Q: The target is the transcriptional repressor NrdR: MKCPYCEAGESKVTDSRDAENGVRRRRECLSCGRRFTTHEQVRLPVLLVDKRDGRRQEFNRDKLISGIDMACTRRPISRRDIDRLADDIETELQRLGSGVVKSRDLGLMVLERLRILDEVAYMRYASVYYDFQAAGDFEEQAQSLRQGQPEPLVSVAAVSNRRTRTRSAPRRSAPGRRPTA

The starting minibinder is: QEKEEEVKKLLKELKEKGFKFAFIFFSAYFERVLKEDPEERESALEDLIDILEFLVEYSKEELKKIIDI

Here is the predicted structure of the unmutated complex.
């Protein structure tokens, strides 16, 4: 740690205290004897996304939100609702701790949460997700079929489970109750 | 009747845009909706039109950005 007064590189910690986002330390320079305070924070690893084409890119919260926002076009879903959805996903990704997530799995995390939030937005997102992701999944399914392992990619019931829901699109007092905007 | 015809038009446009899974899925969904009671059918048709208009309104490149995460 470089001393801010004499630029020497050696100091000792004389006190440490927990702080809001890390540790606050009182230090004494071993060269000039002056004291200064440092704040040490955990630096979270960069989260990477494995794309279907084999590329690996940094997770981009703005891209995640933009895609969700587009699917919510003209839906009664607030920006606050979208921000909470993204925050919840980021928290889960940090909790898992792997540092890498497949774009397929990230999309599924969005779908799970959108289904609770707004079923029309969910179906919009799911439609795009499966039409553009399916090329790789088809190749995997075709290989499985040649080995005698038939598995359906998507159940019609799993994507179209709205027919027995509420008769009205807006719910009045559900958790996550979004204003029109 | 009018909403049913609108869904048919939108499904044709969706197919012409090359949305294979969405076309198959929403065609089957449409057939199922037509068997519902009149009030539930009307609500489901409105939702279906909303979804299909969204998929038809944007280019495939614009829609691809939704999942470019």
């Amino acid at each position: 740690m470089k001393c801010p007064y004499c630029e020497a590189g050696e100091s000792k910690v004389t006190d440490s205290r927990d702080a809001e986002n890390g540790v606050r330390r009182r230090r004494e320079c071993l060269s000039c004897g002056r004291r200064f305070t440092t704040h040490e924070q955990v630096r979270l690893p960069v989260l990477l996304v494995d794309k279907r084409d084999g590329r690996r890119q940094e997770f981009n919260r703005d891209k995640l939100i933009s895609g969700i926002d587009m699917a919510c076009t003209r839906r009664p879903i607030s920006r606050r609702d979208i921000d909470r959805l993204a925050d919840d996903i980021e928290t889960e990704l940090q909790r898992l701790g792997s540092g890498v997530v497949k774009s397929r799995d990230l999309g599924l995390m969005v779908l799970e949460r959108l289904r609770i939030l707004d079923e029309v937005a969910y179906m919009r997102y799911a439609s795009v997700y499966y039409d553009f992701q399916a090329a790789g999944d088809f190749e995997e399914q075709a290989q499985s079929l040649r080995q005698g392992q038939p598995e359906p990619l998507v159940s019609v019931a799993a994507v179209s489970n709205r027919r027995t829901r509420t008769r009205s699109a807006p719910r009045r007092s559900a958790p996550g109750r979004r204003p029109t905007a | 009747q009018e909403k049913e015809e609108e869904v048919k038009k939108l499904l044709k446009e969706l197919k012409e845009k090359g949305f294979k899974f969405a076309f198959i899925f929403f065609s089957a969904y449409f057939e199922r909706v037509l068997k519902e009671d009149p009030e539930e059918r009307e609500s489901a048709l409105e939702d279906l039109i909303d979804i299909l208009e969204f998929l038809v309104e944007y280019s495939k490149e614009e829609l691809k950005k939704i999942i470019d995460i």

A: All structures and binding effects discussed here are computed predictions, not measurements.

Q: Does the F25→L, E57→R, Y58→S variant hold on to the target more tightly?

A: Seemingly not; its predicted grip loosens, so the starting design stays. In binder helix 2, F25 rests against target V156, V159 and S160, whereas leucine only grazes V156. Reversing the charge at 57 removes a salt bridge to target R74, and serine at loop position 58 scarcely reaches target M70. Any of these losses could contribute.

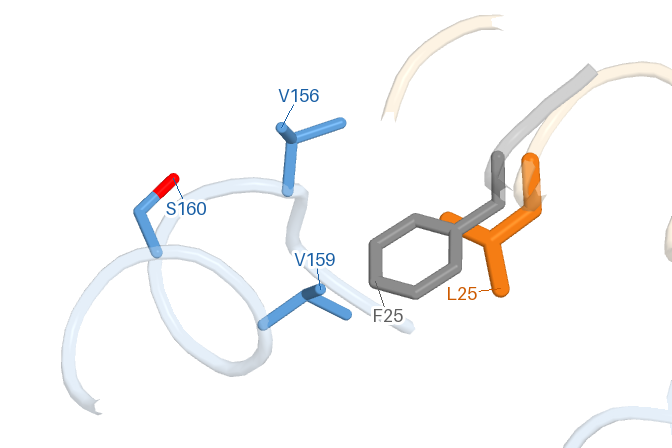
F25→L beside target V156, V159 and S160, with the old side chain gray, the new one orange and target residues blue. In every panel, a dashed line is a polar contact in that particular model; the text goes by what most predictions agree on, which may be fewer bonds.

Q: Could F25→E, I51→E and Y58→L weaken the interaction?

A: Yes, they are predicted to weaken it greatly. The binder shifts, position 25 leaves its valine-rich patch, and L58 loses target M70. In helix 3, E51 gives up target M123 and forms a salt bridge with target R124. Placing carboxylates against hydrophobic surface probably costs more than that bridge returns.

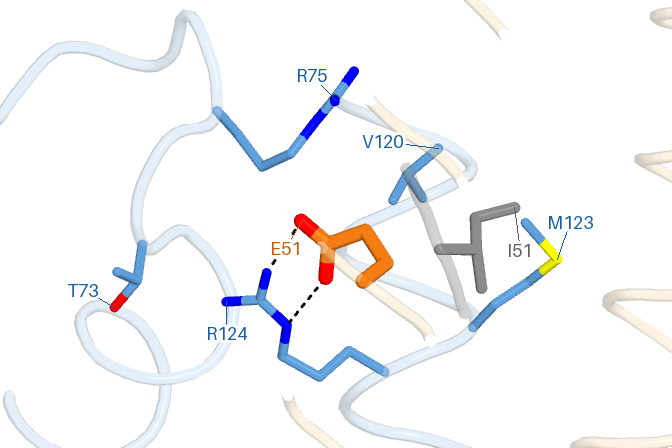
I51→E with target R75, V120, M123 and R124.

Q: Does I67→V make this a better binder?

A: No, it is predicted to be about the same, and is not kept. In helix 4, the shorter valine still meets target Y125, V128, Y129 and Q133 but loses F132, suggesting that this particular contact is dispensable.

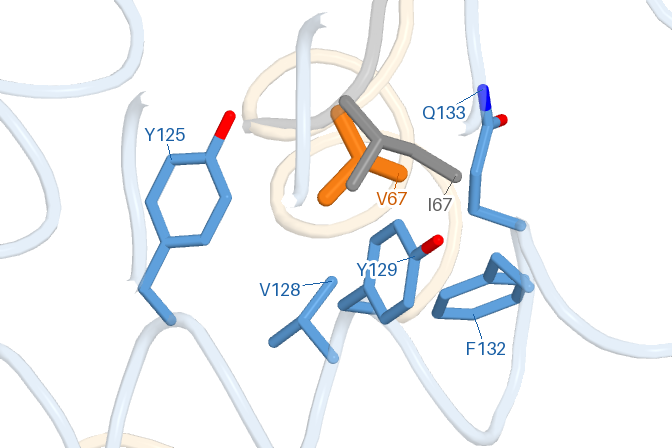
I67→V among target Y125, V128, Y129, F132 and Q133.

Q: Does the K20→R variant outperform the best design so far at binding?

A: No, they perform alike in the predictions, and K20 stays. Its backbone hydrogen-bonds to target D131 from helix 2, while arginine only brushes that residue. The positive charge is preserved, and the bond seems to matter little.

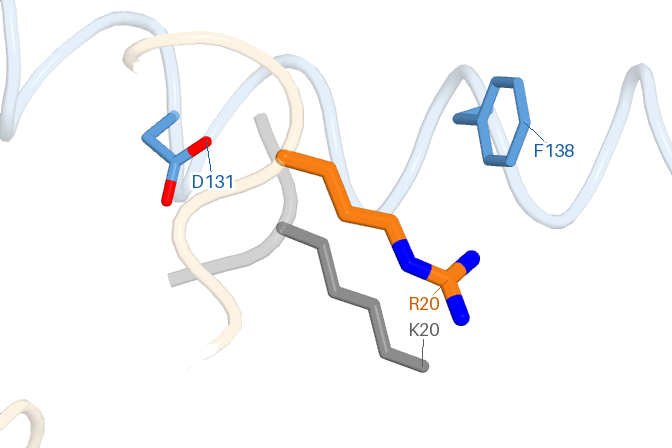
K20→R near target D131 and F138.

Q: Are E36→K, L55→V and Y58→F predicted to strengthen or weaken binding?

A: They are predicted to weaken it sharply. Loop position 36 has no stable target contact either way. Valine at 55, in helix 3, nearly loses target S127, while F58 still lies against target M70 without the tyrosine hydroxyl. These modest contact changes do not explain so large a drop, though valine's poor fit to helices might contribute.

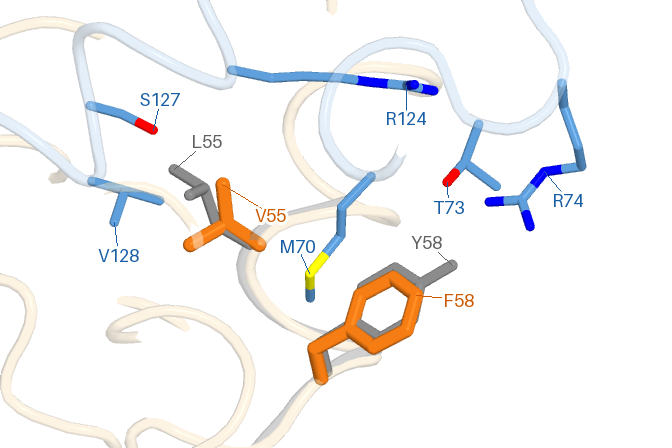
Y58→F and L55→V with target M70, R74, S127 and V128.

Q: With F19→L, I66→M and I67→P, does the binder hold on more tightly?

A: Seemingly not; its predicted grip is far looser, and it cannot be placed reliably, so the new contacts are unknown. Originally, loop residue F19 touches target D131 and F132, while I66 and I67 cover the patch around target Y125 and V128. Proline lacks a backbone NH and may disrupt helix 4, but this step does not isolate it.

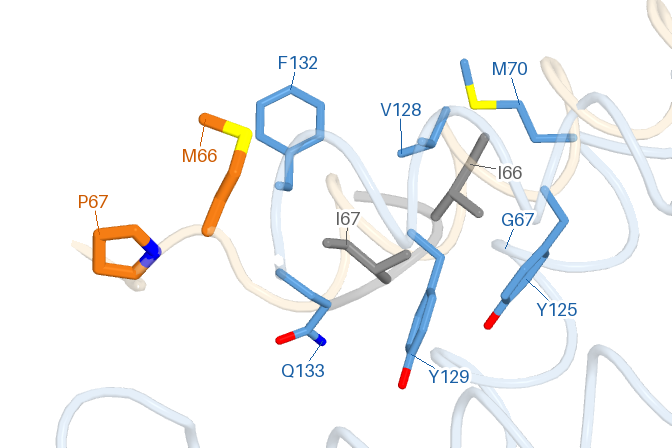
I66→M and I67→P, with the variant laid onto the earlier design's pose, near target M70, Y125, V128 and Y129.

Q: Could A22→L weaken the interaction with the target?

A: Unlikely; it is expected to strengthen it, and this becomes the best design so far. In helix 2, alanine offers only a backbone hydrogen bond to target D131. Leucine nestles against target S127 and D131, and binder F25 gains target M123. The added packing apparently outweighs losing the backbone bonds from positions 20 to 22 and the contact between binder K60 and target F132.

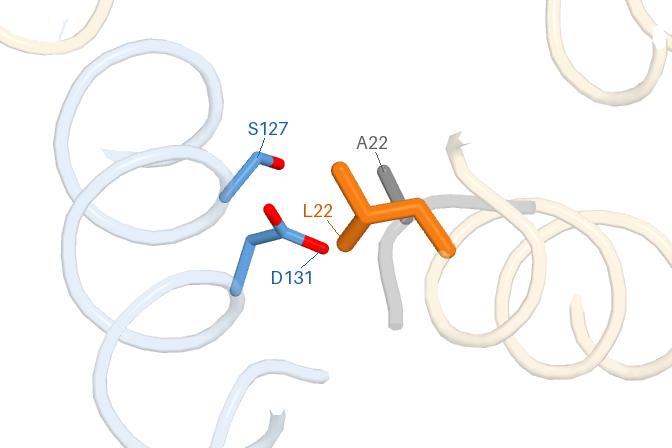
A22→L beside target S127 and D131.

Q: Do D50→A, F54→R and D68→E make that design a better binder?

A: No, a much worse one by prediction, with no trustworthy bound arrangement. Beforehand, D50 in helix 3 pairs with target R75 and R124, F54 sits against target M70, A71 and R124, and D68 in the tail pairs with target K51 and K63. Removing an acid and adding arginine near the target's arginines plausibly spoils the charge match.

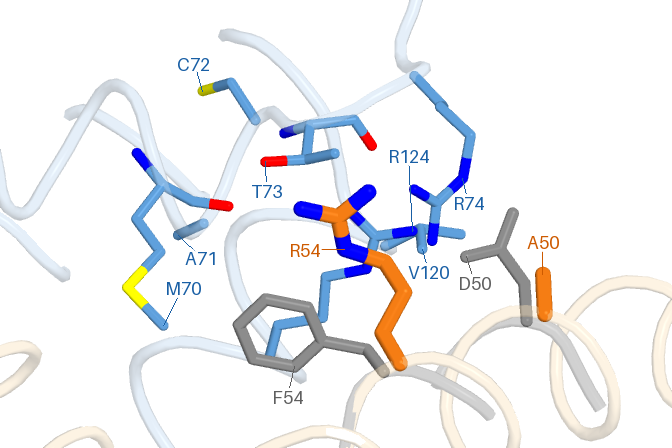
F54→R and D50→A, with the variant laid onto the earlier design's pose, near target M70, A71, V120 and R124.

Q: Does the E57→D, L63→W, D68→Y variant outperform the best design so far?

A: No, it is predicted to underperform by a wide margin. The shorter D57 no longer reaches target R74. In a shifted pose, W63 in helix 4 adds target M70 and F132 to its V128 contact. Y68 touches target V49, K63 and L106, among others, but forfeits the lysine salt bridges. Broader contact seems a poor trade for those charge pairs.

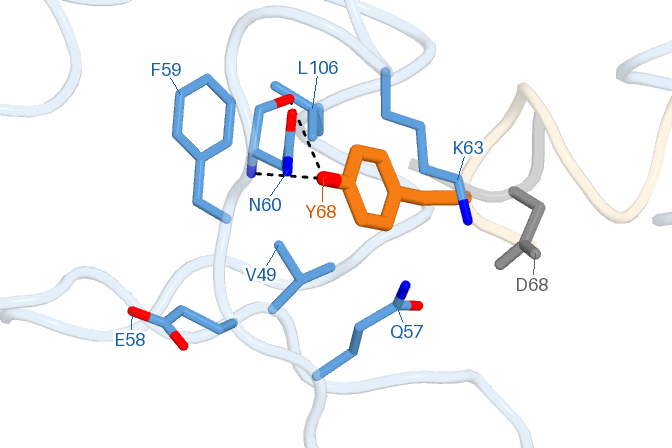
D68→Y with target V49, Q57, N60, K63 and L106.

Q: Are F21→W, F25→L and K64→Y predicted to strengthen or weaken binding?

A: Neither; predicted binding stays about the same, and they are not kept. As the binder shifts, W21 in helix 2 trades target Y130 and A134 for L153, and L25 keeps target V156 but loses M123. In helix 4, Y64 keeps target F132, adds V128 and hydrogen-bonds to D131, while binder I66 loses some contacts. Gains and losses may cancel.

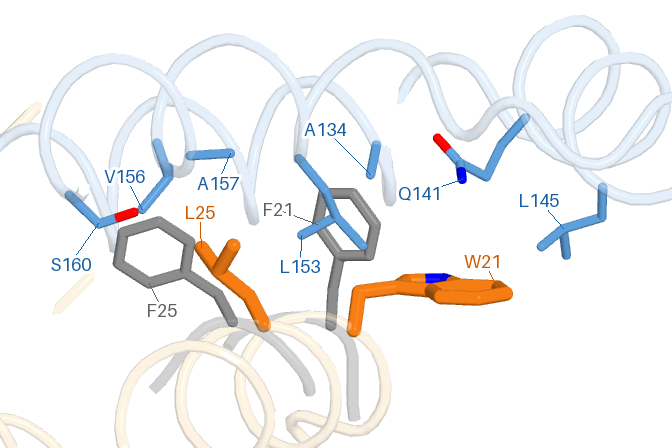
F21→W and F25→L with target A134, L153 and V156.

Q: Does the Y29→I variant grip the target more tightly?

A: Seemingly not; its modelled grip stays similar, so Y29 remains. This helix 2 tyrosine only skims target S160, and isoleucine only skims target M123 in a shifted pose. Such marginal contact fits the lack of effect.

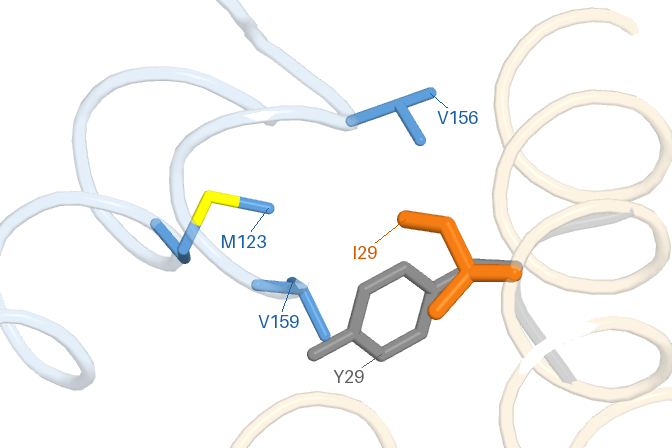
Y29→I, with the old binder laid onto the new pose, near target M123, V156 and V159.

Q: Could F19→M, F26→W and F54→L weaken the interaction?

A: Yes, a large weakening is predicted. M19 lets go of target D131, while W26 in helix 2 keeps target M123 and S127 and adds a hydrogen bond to the serine. L54 retains target R124 but exchanges M70 and A71 for T73. The binder moves, and its D50 loses the salt bridge to target R124. The phenyl ring at 54 may help seat helix 3, though its role is not isolated.

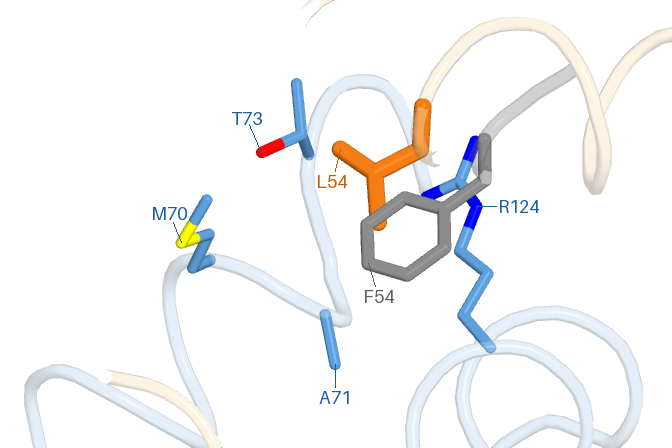
F54→L with target M70, A71, T73 and R124.

Q: Do L22→K, L55→M and Y58→K make this a better binder?

A: No, a far worse one in the predictions. M55 and K58 still reach target S127 and M70, respectively, but K22 leaves target S127 and D131 for F138. The pose changes, and binder F25 and F26 both lose target M123. A charge at 22 may unsettle the hydrophobic face of helix 2.

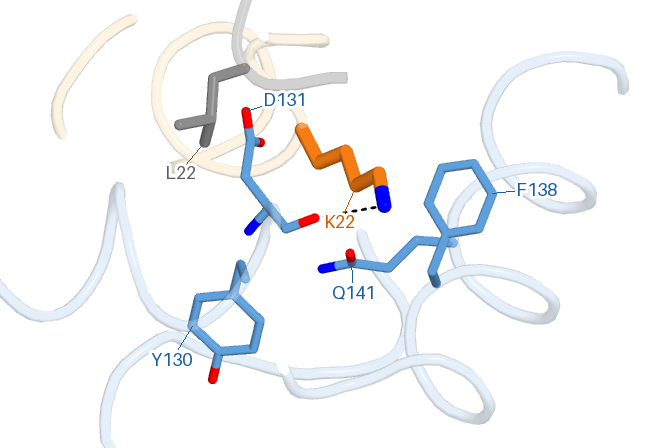
L22→K, with the old binder laid onto the new pose, near target Y130, D131 and F138.

Q: Does the D47→Y, E62→F, I66→L variant outperform the best design so far?

A: No, it is predicted to underperform. In helix 4, F62 settles against target M70 and L66 adds target A71. In helix 3, however, Y47 keeps target V120 but loses a salt bridge to target R163. As the pose shifts, the bridge between binder D50 and target R124 also breaks, and binder Y58 leaves target M70. Again, lost charge pairs may outweigh new packing.

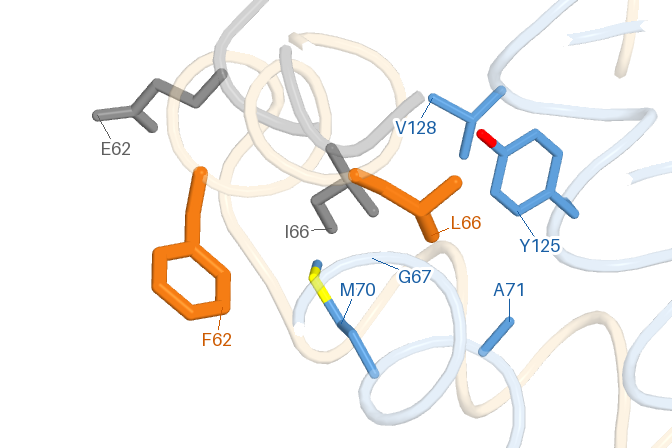
I66→L and E62→F with target G67, M70, A71, Y125 and V128.

Q: Are S43→Y, I66→M and I67→V predicted to strengthen or weaken binding?

A: They are predicted to strengthen it, and all are carried forward. In helix 3, S43 grazes target R163, while tyrosine makes no lasting contact. In a shifted pose, M66 keeps target G67, M70, Y125 and V128 and adds A71, though its backbone bond to Y125 goes. V67 again loses target F132. Flexible methionine may fit this patch better, but leucine also reached A71, so that contact alone is no explanation, and no single substitution can take the credit.

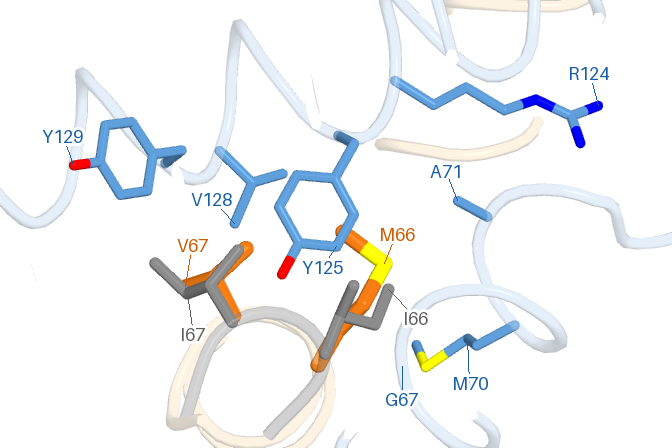
I66→M and I67→V with target G67, M70, A71, Y125, V128 and Y129.

Q: Which design is best overall?

A: The one carrying A22→L, S43→Y, I66→M and I67→V. Its interface is confidently modelled, and it is predicted to bind better than the start: QEKEEEVKKLLKELKEKGFKFLFIFFSAYFERVLKEDPEEREYALEDLIDILEFLVEYSKEELKKMVDI

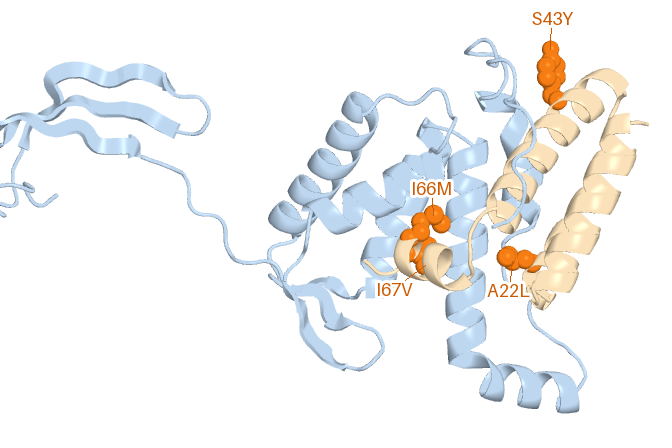
The whole final complex, with the target pale blue, the binder pale orange and side chains that differ from the start as orange spheres.

Q: What does this target want from a binder?

A: The predictions favor hydrophobic packing flanked by acids. On binder helix 2, they favor leucine at 22 against target S127 and D131, the only improvement traced to a single substitution, with F25 and F26 on target M123. From helix 3 and the following loop, I51 covers target V120 and M123, and the aromatic F54 and Y58 meet target M70. On helix 4, nonpolar L63, M66 and V67 cover the patch around target Y125 and V128, and the tail's I69 meets target L64 and L106.

The favored acids are D50 for target R75 and R124, the longer E57 for target R74, and D68 for target K51 and K63. Binder positions 20, 21, 29 and 64 appear more tolerant.

The predictions disfavor trading salt bridges for bulk, putting charges on the hydrophobic face, shrinking positions 54 and 55, replacing Y58, and placing proline in helix 4. Those warnings are inferences, since each comes from substitutions made in combination.